The target is a DUF493 domain-containing protein from Bacteroidota.

Target sequence: MSEGTFDKLREQLELQEWPNVYLFKFIVPNTPHLLAQTTALFDETAHIQFHESSNAKFVSVSVKEMMLDVDSIIEVYNKAQKIEGIISL

Starting binder sequence: MNIEELKRLVREWGSKGGIPEGLGYQPVILFLKNNAKSLDEVEEIRRLVLRAVKRFVKARDLEDALEILLEFVNEDFEELKEYVEERLREEAQ

The two are predicted to dock like this:
């Protein structure tokens, strides 16, 4: 994982006003352990939606959450990259 | 960043088996929100993103998730087109 990837995202996010709603989207293998790790990235007030893939091998996780600043968004992605098999969209 | 750099990023994304470092296509959406000069540009990039997603699916053995990924891209680009259309209308006043 390259620091340069976050630089481009940070550059675009800095052009927006914060606090604001941000929509996170992830795909993870459909196992309770990985789903739990993914939901643990967010607090209990987050609006989380799950959708199973066609043969239930994966689950999409969509999270709409009020984010205070760019650093908090980047921190979510930093934590997410440690989850085995996660795909951030 | 400019539109040609964005196209290169999206093309590399698909050929390398995914959005680099787990960031997704959100930087693409954010860039277009602020910088797209026409709906044609948005549509051109949407097609590139869709191609990248399909290549990514094959490279990572994710065919089971293809429908979800396509749905996400199309939903995000529909919302983006509405935003850009409104912005362009306001700029034309």
């Amino acid at each position: 994982m390259s620091e340069g990837t976050f630089d481009k995202l940070r550059e675009q996010l800095e052009l927006q006003e914060w606090p604001n709603v941000y929509l996170f989207k992830f795909i993870v293998p459909n196992t309770p352990h990985l789903l739990a790790q993914t939901t643990a990235l967010f607090d209990e007030t987050a609006h989380i939606q799950f959708h199973e893939s066609s043969n239930a091998k994966f689950v999409s996780v969509s999270v709409k959450e009020m984010m205070l600043d760019v650093d908090s968004i980047i921190e979510v992605y930093n934590k997410a990259q440690k989850i085995e098999g996660i795909i951030s969209l | 960043m400019n539109i040609e750099e964005l196209k290169r990023l999206v093309r590399e994304w698909g050929s390398k088996g995914g959005i680099p470092e787990g960031l997704g296509y959100q930087p693409v959406i954010l860039f277009l929100k602020n910088n797209a000069k026409s709906l044609d540009e948005v549509e051109e990039i949407r097609r590139l993103v869709l191609r990248a997603v399909k290549r990514f699916v094959k490279a990572r053995d994710l065919e089971d998730a293809l429908e979800i990924l396509l749905e996400f891209v199309n939903e995000d680009f529909e919302e983006l087109k509405e935003y850009v259309e409104e912005r362009l209308r306001e700029e034309a006043q």

All structures and binding outcomes described here are computational predictions, and none was measured in an assay.

## Mutant 1: L62R

Predicted binding stayed about level with L62R. The leucine, on the binder's fourth helix, had rested against target F58 and I87. Arginine kept I87, gave up F58 and hydrogen-bonded to the backbone of target G85. The binder shifted, gaining contacts with target S88 and L89 while losing hydrogen bonds to S53, S54 and N55, so the changes may have cancelled. The starting binder remained the working design.

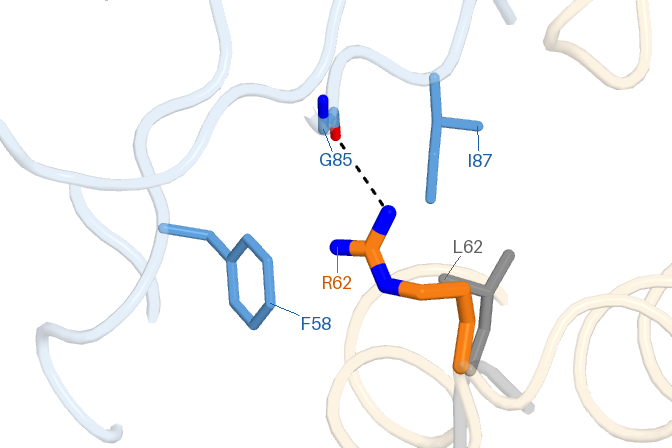
L62R beside target F58, G85 and I87, with the old binder laid onto the new pose, the old side chain gray, the new one orange and target residues blue. Only one of the repeated predictions is pictured each time, with dashes for its possible hydrogen bonds; the discussion ignores those that don't recur across predictions.

## Mutant 2: E21Q

For the E21Q mutant, the interface was predicted to bind worse. This binder loop residue had only grazed target T5, and glutamine grazed T5 and Q81. The replacement removed a negative charge, but such faint contacts did not explain the decline.

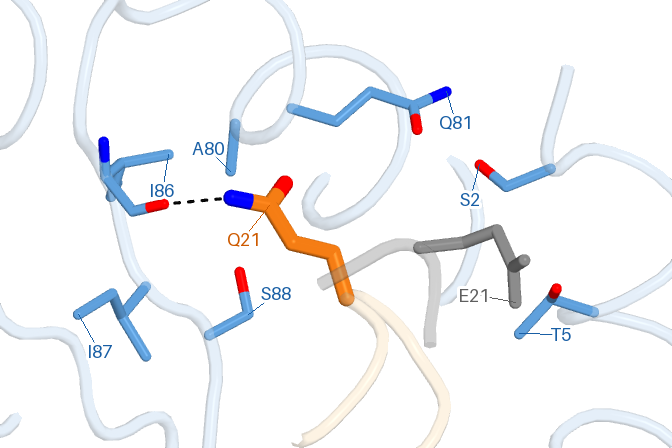
E21Q with nearby target residues, including T5, Q81 and S88.

## Mutant 3: G24K

Against the working design, the modelled binding of G24K was judged worse. The binder's loop glycine had lain lightly against target S88 and L89, whereas lysine pressed against both and reached L9 and Y77. Binder D64 lost its backbone hydrogen bond with target S54. Despite the added contact, a long, charged side chain probably suited this largely hydrophobic spot poorly.

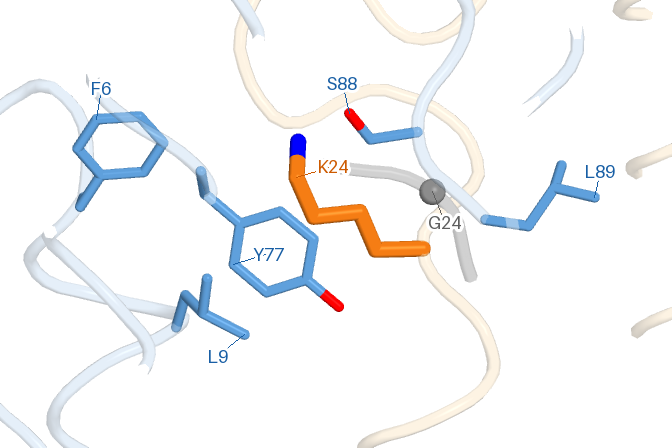
G24K among target F6, L9, Y77, S88 and L89.

## Mutant 4: L23V

With L23V, the predicted association improved. Leucine in this binder loop had merely brushed target T5, L9 and S88, but valine settled against F6 and L9 on the target helix. Binder Q26 gained a hydrogen bond to the backbone of target L89, and binder I68 met target I27. The shorter side chain may have let the surfaces close together. This mutant became the working design.

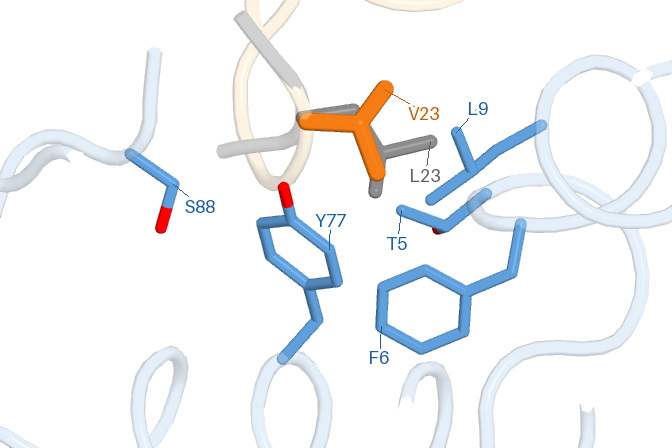
L23V among target T5, F6, L9, Y77 and S88.

## Mutant 5: E75S

Computed binding was about the same with E75S. The glutamate, on the binder's fourth helix, had formed a salt bridge with target K25, and serine made no lasting contact. That bridge appeared dispensable, perhaps because binder D76 also paired with K25. The replacement was not carried forward.

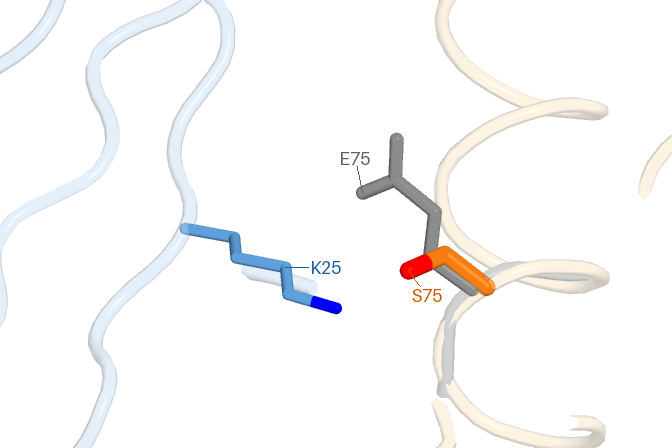
E75S beside target K25.

## Mutant 6: V23I

The V23I mutant was expected to bind less well than the working design. Valine had contacted both target F6 and L9, while isoleucine held only F6, and binder I68 lost touch with target I27. With both leucine and isoleucine faring worse than valine, this loop position seemed to have little room for an extra carbon.

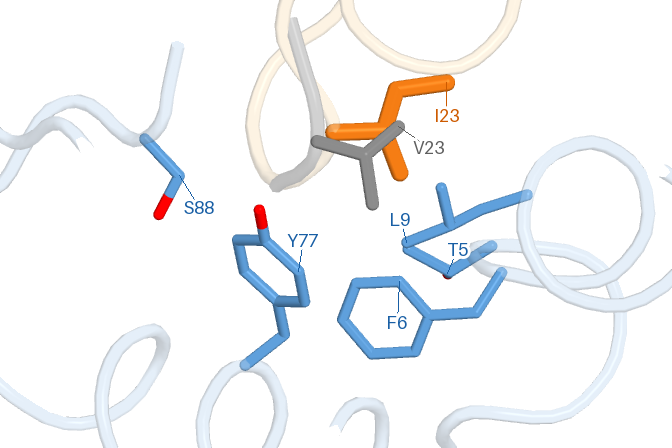
V23I among target T5, F6, L9, Y77 and S88.

## Mutant 7: D61W

The predicted binding of D61W was judged far worse. The aspartate, in the loop before the binder's fourth helix, had just skimmed target F58, and tryptophan found no stable partner. Farther away, binder L30 left target Q12 and L13 for Q16, and binder P27 lost target K8. The damage was plausibly indirect, since an aspartate here could cap the helix and tryptophan could not.

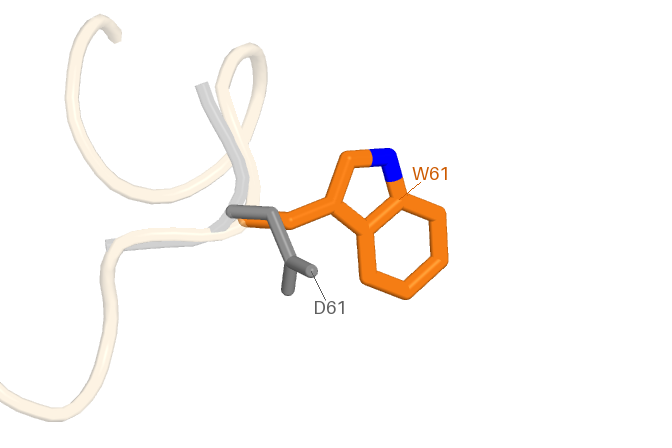
D61W, with the old binder laid onto the new pose and no target residue close enough to draw.

## Mutant 8: D76E

With D76E, the modelled association deteriorated. Either acid at this fourth-helix position formed a salt bridge with target K25. Elsewhere, binder E67 gained a hydrogen bond to target S54, while binder D64 lost its backbone bond to the same serine. The longer side chain may have nudged the helix, though the contacts gave no clear cause.

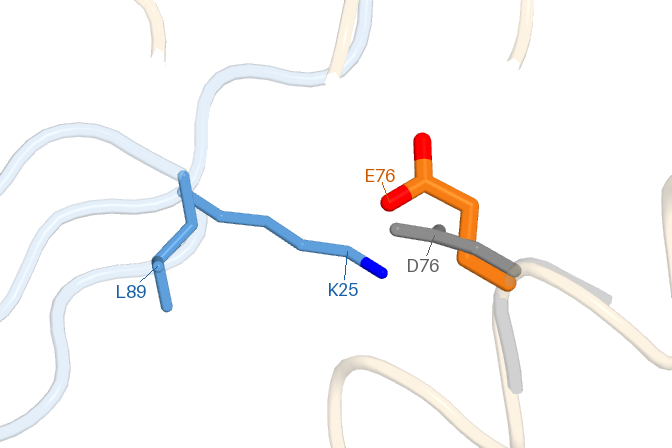
D76E near target K25 and L89.

## Mutant 9: E67N

Predicted binding dropped with E67N. Both glutamate and asparagine made only glancing contact with target S54, so the contacts left the result unexplained. Asparagine is the poorer helix former and might have weakened the binder's fourth helix.

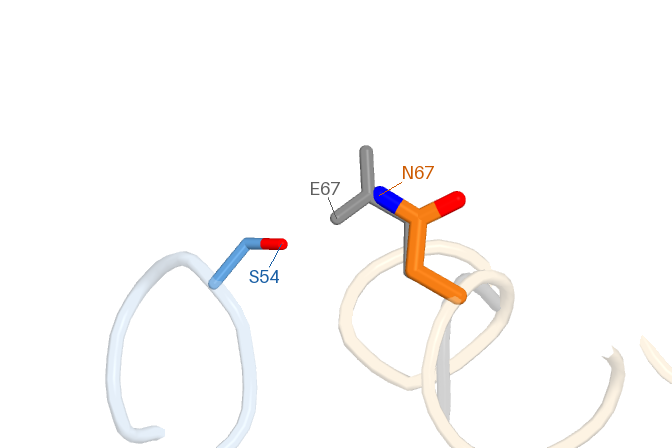
E67N beside target S54.

## Mutant 10: E75W

For the E75W mutant, the computed interface bound far worse. The salt bridge to target K25 disappeared, and tryptophan made no persistent contact in its place. The binder moved, losing hydrogen bonds from its G22, G24 and Q26 to target S88 and L89, and bringing its K16 near the like-charged target K8. Because serine had given up the same bridge harmlessly, the bulky ring was the likelier cause.

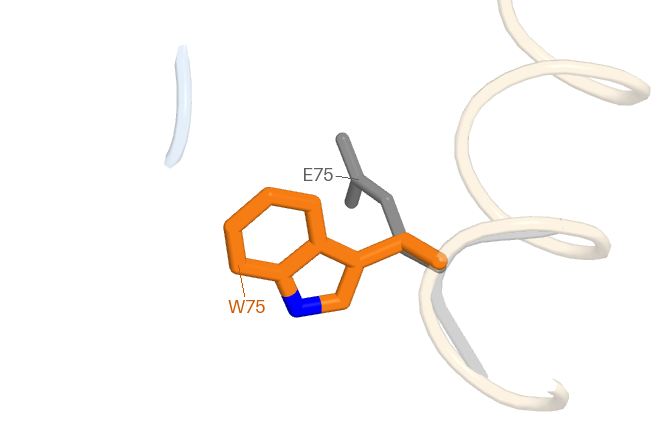
E75W, with the old binder laid onto the new pose and no target residue within drawing range.

## Mutant 11: I68L

Set against the working design, I68L was predicted to bind far better. Isoleucine, on the binder's fourth helix, had lain against I27, H51, S53 and S60 of the target's sheet. Leucine let go of H51, kept the rest and added F58 and V59. Binder D64 gained a salt bridge with target K57 and binder E67 a hydrogen bond to the target S54 backbone, although hydrogen bonds to target S53 and S88 were lost. Branching farther from the backbone probably fitted the sheet better. This mutant, which retained V23, became the working design.

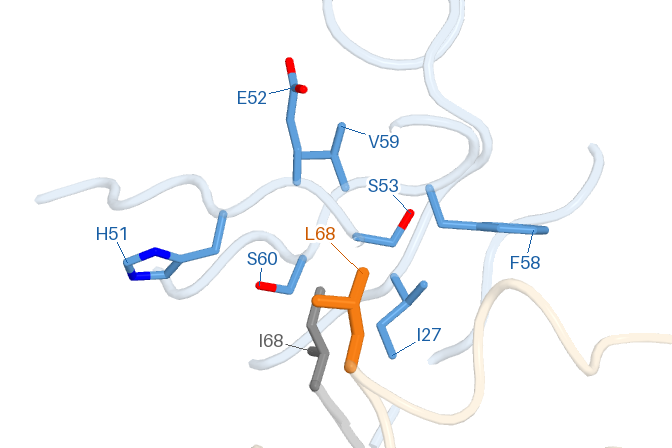
I68L against the target sheet, including I27, H51, S53, F58, V59 and S60.

## Mutant 12: F72S

With F72S, the predicted association deteriorated sharply. One helical turn beyond binder L68, the phenylalanine had covered target K25, I27, S60 and L89. Serine offered only hydrogen bonding to K25. The binder shifted, and its V23 came away from target F6 and L9. The ring appeared to be an anchor that a small polar group could not replace.

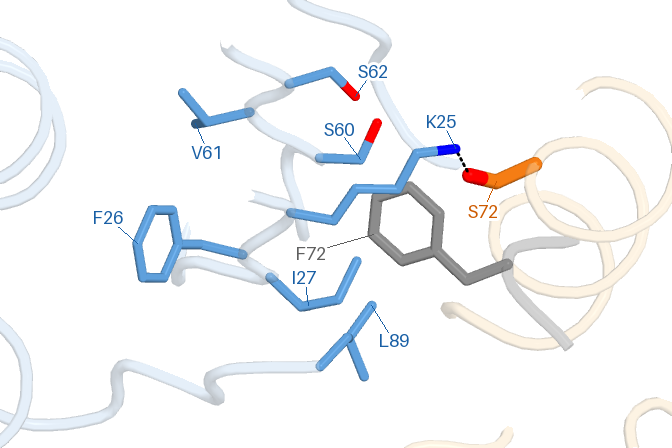
F72S among target residues including K25, I27, S60 and L89.

## Mutant 13: I19A

Modelled binding fell steeply with I19A. The binder's loop isoleucine had scarcely reached target L89, and alanine had no consistent contact. Binder Q26 moved from target L9 to L89, and binder V23 picked up target Y77. These modest changes hardly explained so large a loss, and the isoleucine may instead have supported the loop from within.

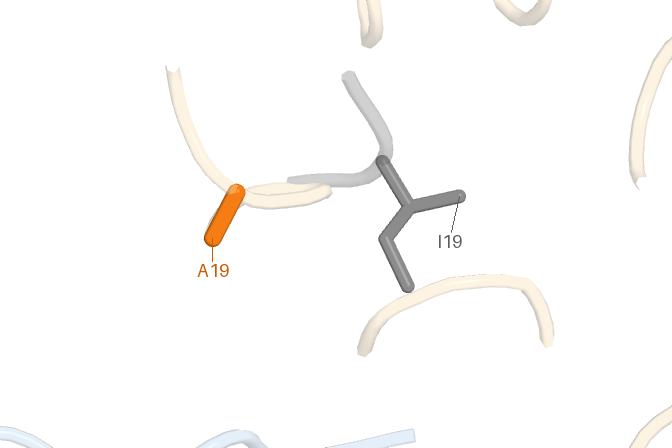
I19A, with the old binder laid onto the new pose and no target residue near enough to show.

## Mutant 14: E71I

The E71I mutant was expected to bind worse. Neither residue at this fourth-helix position engaged the target steadily. Even so, binder L9 lost target K8, binder V23 lost target L9, and the backbone hydrogen bond between binder G24 and target S88 broke. The effect was presumably indirect.

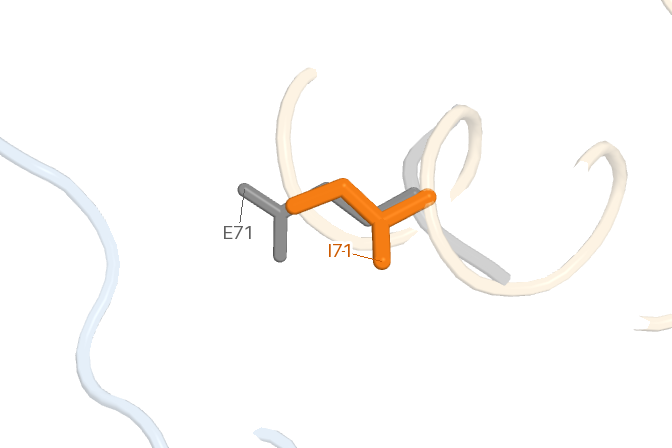
E71I, with no target residue close enough to draw.

## Mutant 15: L30S

Compared with the working design, the computed binding of L30S was judged far worse. Leucine on the binder's second helix had leaned on Q12 and L13 of the target helix, and serine reached only Q12. Losing the hydrophobic pairing with L13 was the likely reason.

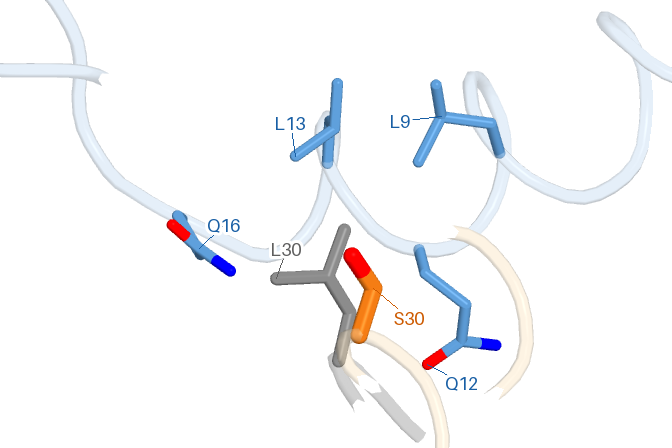
L30S facing target L9, Q12, L13 and Q16.

## Mutant 16: Y25W

With Y25W, the predicted association weakened. Tyrosine and tryptophan on the binder's second helix both lay against target L89, so the larger ring found no new partner. Binder Q26 exchanged target L9 for L89, and binder D76 lost its close packing with target K25, suggesting that the extra bulk unsettled the fit.

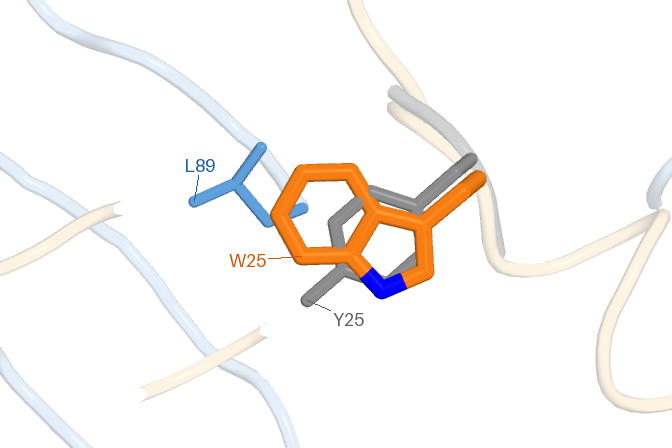
Y25W beside target L89.

## The final design

The best design carried L23V and I68L, and was predicted to bind far better than the starting binder, with a confidently modelled interface.

Final binder sequence: MNIEELKRLVREWGSKGGIPEGVGYQPVILFLKNNAKSLDEVEEIRRLVLRAVKRFVKARDLEDALELLLEFVNEDFEELKEYVEERLREEAQ

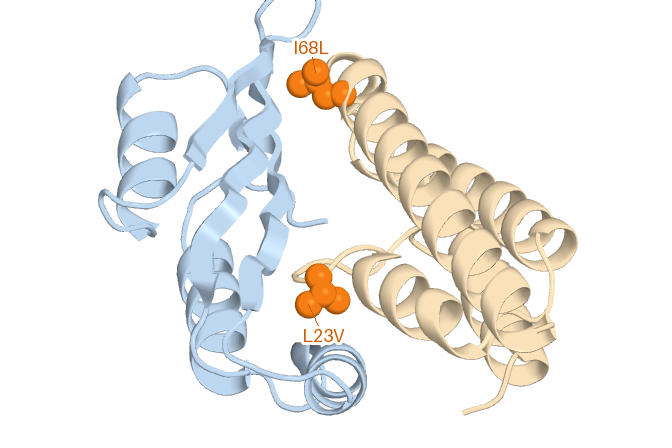
The whole final complex, with the target pale blue, the binder pale orange and the side chains that differ from the start as orange spheres.

## What the target wants

The predictions favored well-fitted hydrophobic side chains on both the target's sheet and its helix. On the sheet, that meant leucine at binder position 68, over target I27, F58 and V59, and phenylalanine at 72, over target K25, I27, S60 and L89. On the helix, it meant a compact valine at binder position 23, against target F6 and L9, and leucine at 30, against target L13.

Around this core, the models favored glycine at binder position 24, whose backbone bonded to target S88, tyrosine at 25 against target L89, and aspartate at 76 facing target K25. Binder D64 paired with target K57, though it was never replaced. Binder positions 62 and 75 tolerated arginine and serine, respectively.

The predictions argued against shrinking binder F72 or L30 to serine, enlarging positions 23 to 25, or placing tryptophan at 61 or 75. They also favored keeping binder I19, E21, D61, E67 and E71, where replacements lowered predicted binding even though most of these residues had little direct contact with the target.